# Substitutions in a minibinder against RsfS

The target is ribosomal silencing factor RsfS from Halobacteroidaceae.

Target sequence: MELGDVETNKLAKKIASAAAKKAEDLLVLDMREITTLADYFIICSGSSTPHVRAILNAIGDDLEEEVRPVRKEGTDNNRWIVLDYADVIVHIFHQEEREHYNLEKLWGDAKEVSWQDL

Starting binder: LRELLEAIPRYRFRLQDQEARLPIEKQRKIDLLKKYEKAAADGDAAGADENDAKIDVSKVLIRLYPTKIPIVKQRIVDNQRRYDMVAALLNQ

All structures and binding effects here are computed, not measured.

## The aromatic patch and the acidic loop

The first variant carries A53G and D56Y, and its predicted affinity is far below that of the starting binder, the initial reference. In the reference, binder A53 rests against target H100 and Y101, and binder D56 hydrogen-bonds to that tyrosine. The variant cannot be placed reliably. Glycine may weaken helix 2, and the added ring may crowd the site.

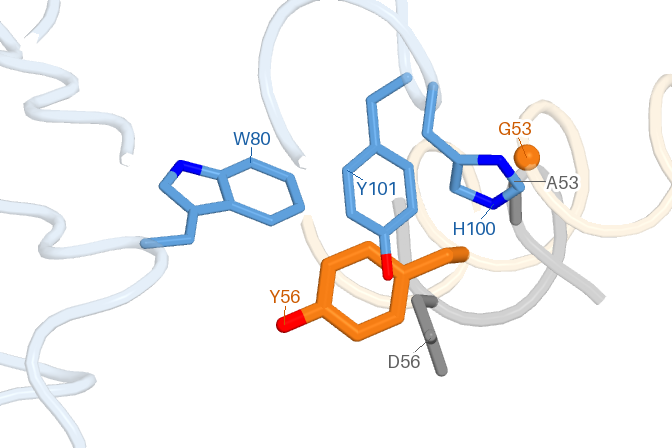
A53G and D56Y near target W80, H100 and Y101, with old side chains gray, new ones orange and target residues blue. Dashes in these pictures mark polar contacts in a single prediction; only those that persist from model to model count as bonds in the text.

The L4Y/K68M variant is predicted to bind far worse than the reference. Binder L4 has no lasting contact, but K68 forms a salt bridge with target D84 and hydrogen bonds to the backbone of target L37 and A86. Methionine can supply neither interaction, which may explain why no dependable binding mode emerges.

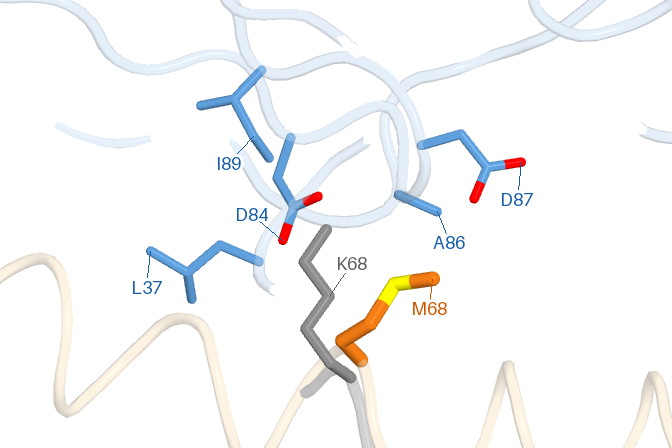
K68M near target L37, D84, A86 and D87.

In this binder, R14M with V57Y leaves predicted binding about the same, and the reference stays. Binder position 14 loses its salt bridges to target D39 and D87. Binder Y57 keeps target W80 and L103, trades Y101 for L106, and hydrogen-bonds to W107. Gains and losses may cancel.

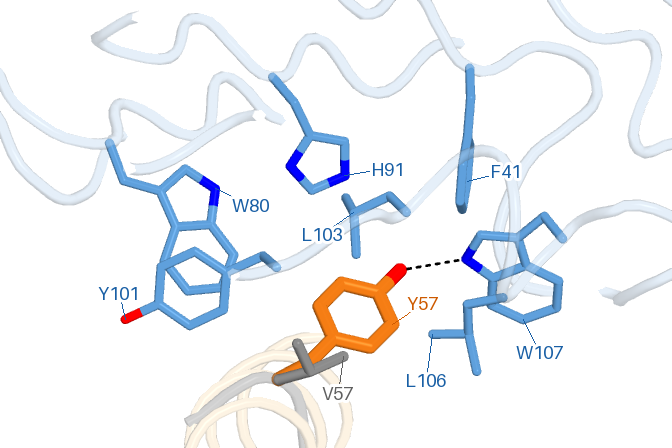
V57Y among target W80, Y101, L103, L106 and W107.

With Y11N and V57I, predicted binding is enhanced, and this variant becomes the reference. Binder Y11 only grazed target L3, and asparagine makes no stable contact. Binder I57 keeps valine's contacts with target W80, Y101 and L103 and also reaches L106. Fuller hydrophobic packing is the likely benefit, though neither substitution is tested alone.

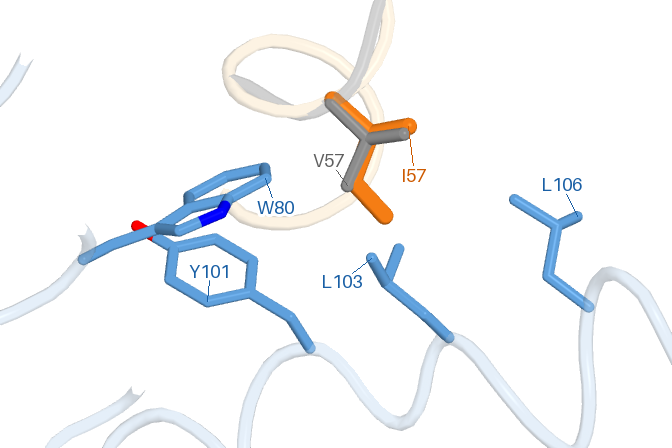
V57I among target W80, Y101, L103 and L106.

## Around target T36, L37 and R71

If R14E and Y65D are made, the binder is expected to bind far worse. Binder R14 and Y65 lie against target T36 and L37, respectively, and the variant has no reliable placement. Two new carboxylates probably suit neither the leucine nor the nearby target D39.

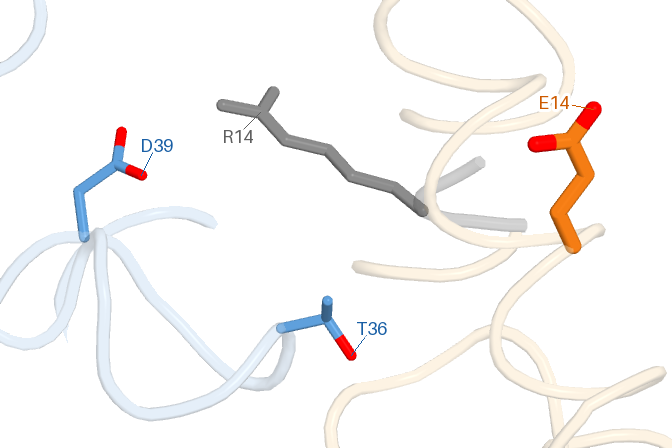
R14E, laid onto the reference pose, near target T36 and D39.

For L61V with R63I, predicted affinity is down. Binder V61 settles against target L37 but gives up a faint contact with W107. Binder I63 removes a like-charge pairing with target R71, but also the salt bridge to E73, which may be worth more.

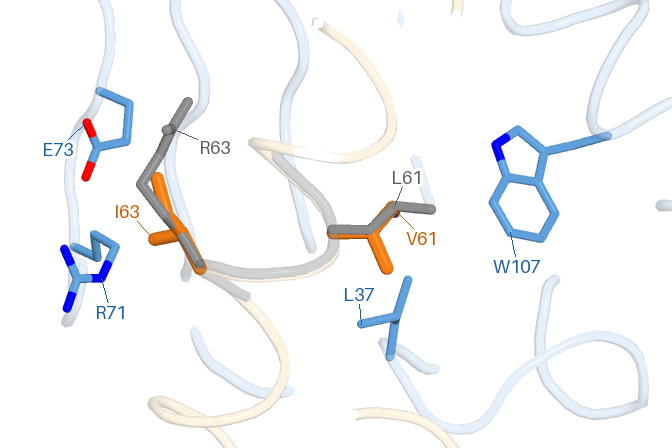
L61V and R63I near target L37, R71, E73 and W107.

The Q18T/R63Y variant is computed to bind far worse than the reference. Binder T18 loses glutamine's hydrogen bond to the backbone of target T36. Binder Y63 gains hydrogen bonds to target R71 but cannot form the E73 salt bridge. The new bonds apparently do not repay the losses.

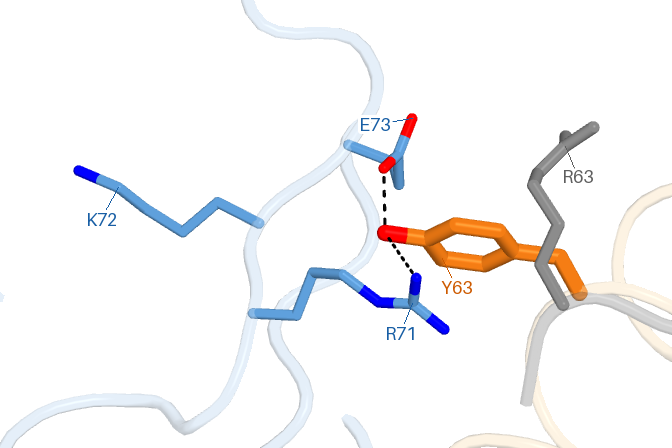
R63Y beside target R71, K72 and E73.

Together, V60Y and Y65F reduce predicted binding. Binder F65 still lies on target L37. Binder Y60 extends beyond target W80 to V82 and H91, while binder I57 loses target W80 and binder L64 loses target D84. The larger ring seems to displace its neighbours.

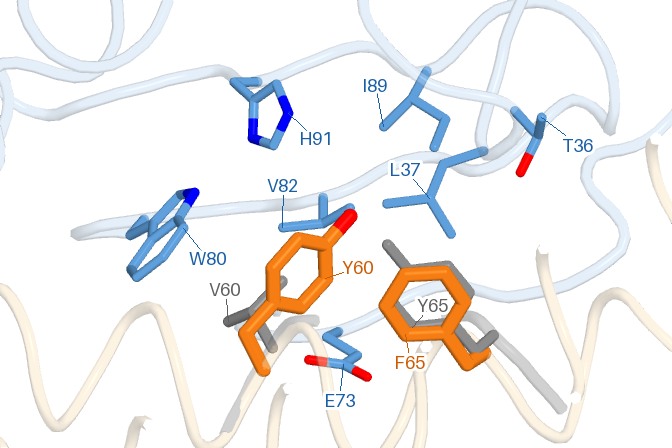
V60Y and Y65F near target L37, W80, V82 and H91.

With R10H and K68M, predicted binding is greatly diminished. Binder position 10 loses a salt bridge to target E2. Binder M68 touches target A86 but loses lysine's hydrogen bond there, along with the D84 salt bridge and L37 contact. Both methionine variants thus suggest a need for charge at 68.

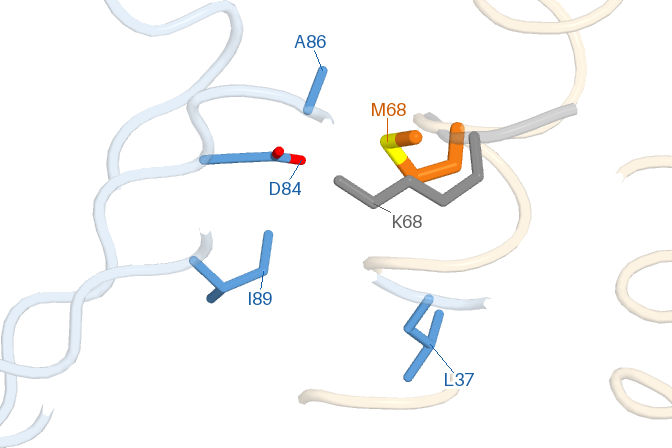
K68M near target L37, D84 and A86.

## The edges of the interface and the W80 face

If D17E and A53I are made, binding is expected to weaken. The longer binder E17 still touches target T36 but loses its hydrogen bond. Binder I53 meets the same target H100 and Y101 as alanine, while binder I57 slips off target W80, hinting that the extra bulk fits poorly.

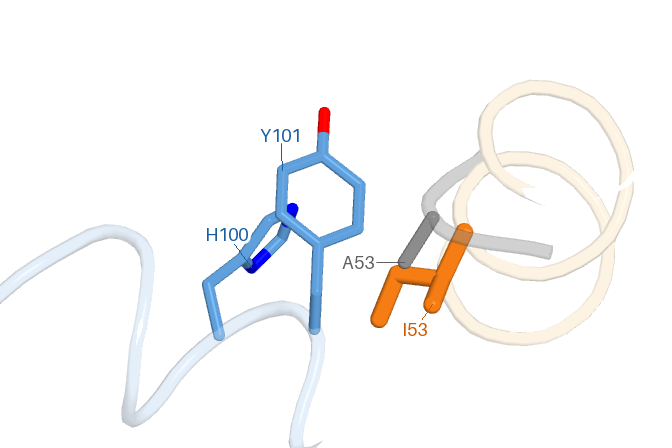
A53I against target H100 and Y101.

For E3A with R75M, predicted affinity falls sharply. Binder E3 only brushed target M1, whereas binder R75 formed a salt bridge with target D87. Neither replacement keeps a stable contact, and the lost charge pair is the likelier cause.

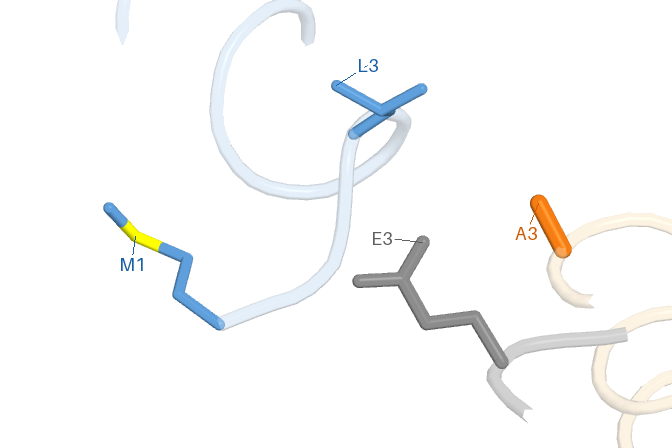
E3A near target M1 and L3.

The D17S/V60F variant is predicted to bind worse than the reference. Binder S17 fails to keep the hydrogen bond to target T36. Binder F60 reaches target V82 and H91, as tyrosine did, and again binder I57 and L64 lose target W80 and D84, respectively. The repetition suggests that rings here disturb existing packing.

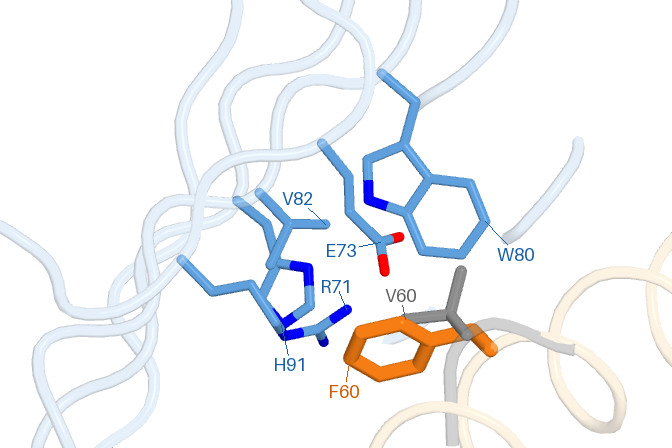
V60F near target W80, V82 and H91.

In this binder, D49Q with I57L greatly reduces predicted binding. Binder Q49 makes firmer contact with target H100, while binder L57 keeps target W80, L103 and L106 but loses Y101. Leucine's branching may fit less well, though the contacts hardly explain so large a drop.

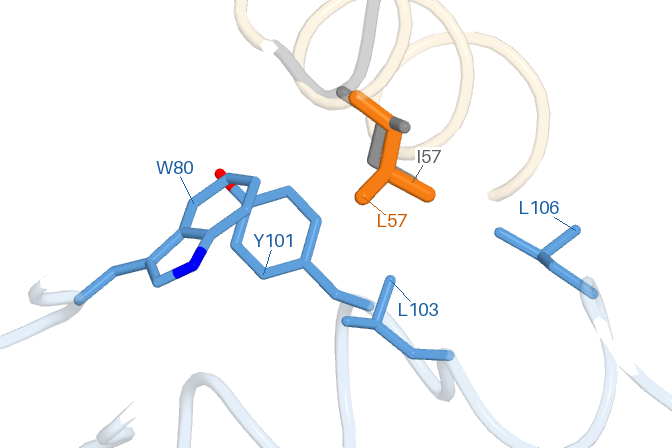
I57L among target W80, Y101, L103 and L106.

With I57L and K68F, predicted binding is greatly diminished, and no trustworthy placement emerges. Phenylalanine cannot replace binder K68's polar bonds to target D84 and A86. Both positions have already changed in other poor variants, so either could be responsible.

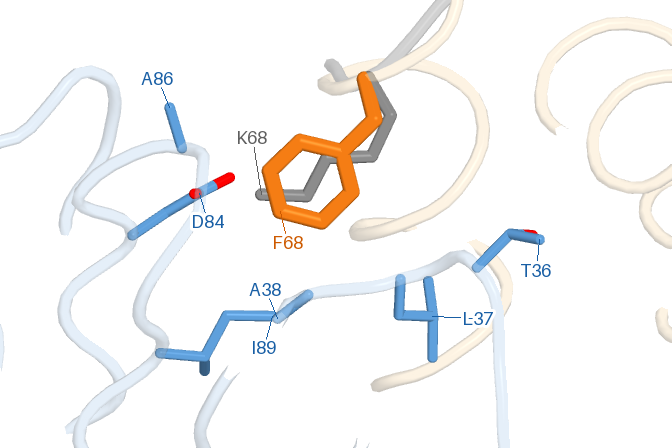
K68F, laid onto the reference pose, near target L37, D84 and A86.

## Polar contacts and packing along the helices

If Q18M and R63F are made, the binder is expected to bind worse. Binder M18 loses the backbone hydrogen bond to target T36. Binder F63 lies against target R71 and E73 without a salt bridge, like the other uncharged replacements. Added packing elsewhere apparently cannot compensate.

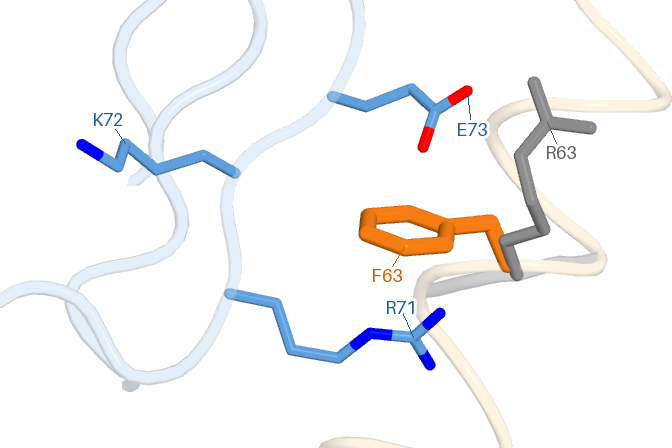
R63F beside target R71, K72 and E73.

For D17R with D56K, predicted affinity is far down. Binder R17 and K56 still touch target T36 and Y101, respectively, but both hydrogen bonds vanish, and binder L64 leaves target I89. These hydroxyl groups seem better served by short acceptors than by long cations.

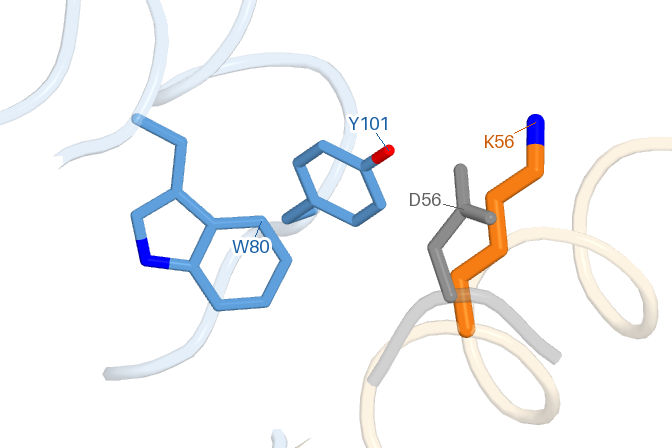
D56K near target W80 and Y101.

The Q18M/V60T variant is computed to bind worse than the reference. Binder M18 again lacks the hydrogen bond to target T36. Binder T60 only skims target W80, and binder I57 loses that contact. Threonine matches valine's shape, but its hydroxyl probably suits this hydrophobic face less well.

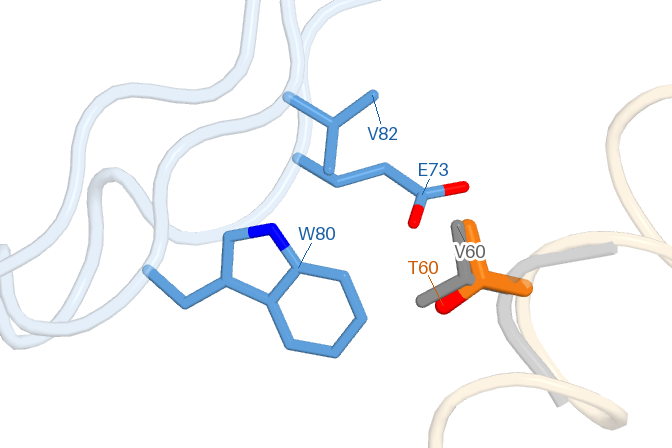
V60T near target E73, W80 and V82.

Together, R10F and L64V greatly reduce predicted binding and leave the placement uncertain. Phenylalanine cannot keep binder R10's salt bridge to target E2. Valine may be too short to fill binder L64's place against target D84 and I89, and it favors helices less.

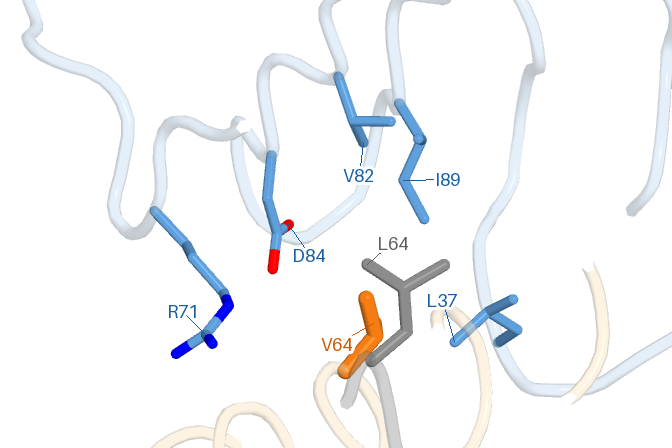
L64V near target L37, D84 and I89.

With P66K and V77I, predicted binding is greatly enhanced, and this variant becomes the reference. Neither binder position contacts the target steadily, before or after. Nearby, binder L64 gains target L37, and binder K68 switches its salt bridge from target D84 to D87. Removing a proline may regularize helix 2, although V77I could also contribute.

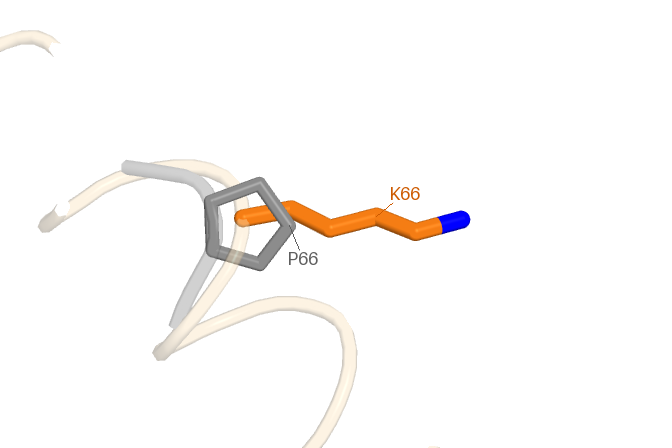
P66K, with no target residue close enough to be drawn.

## What the predictions favor for RsfS

The best design carries Y11N, V57I, P66K and V77I and is predicted to bind far better than the start.

Final binder: LRELLEAIPRNRFRLQDQEARLPIEKQRKIDLLKKYEKAAADGDAAGADENDAKIDISKVLIRLYKTKIPIVKQRIIDNQRRYDMVAALLNQ

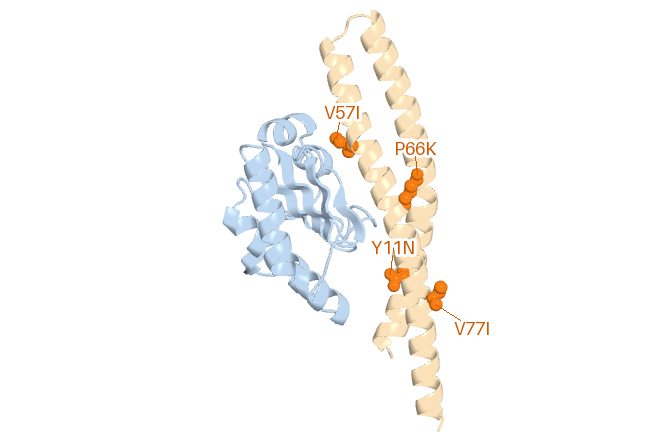
The final complex, with the target pale blue, the binder pale orange and changed side chains as orange spheres.

Because substitutions came in pairs, single-position preferences are inferences. The predictions favor a closely fitted hydrophobic face on binder helix 2: small A53 against target H100 and Y101, I57 among target W80, Y101, L103 and L106, V60 on target W80, and L64 against target L37 and I89.

Around that face, they favor hydrogen bonds from binder D17 and Q18 to target T36, and from binder D56 to target Y101. Positive side chains suit the target's acids, with binder R63 pairing with target E73, and binder K68 and R75 with target D87. Binder R14 pairs with target D39 but appears more negotiable.

The predictions argue against rings or threonine at binder position 60, leucine at 57, valine at 64, acids at 14 and 65 together, and trading salt bridges or hydrogen bonds for mere contact. They also suggest avoiding proline within the main binding helix, even where it does not touch the target.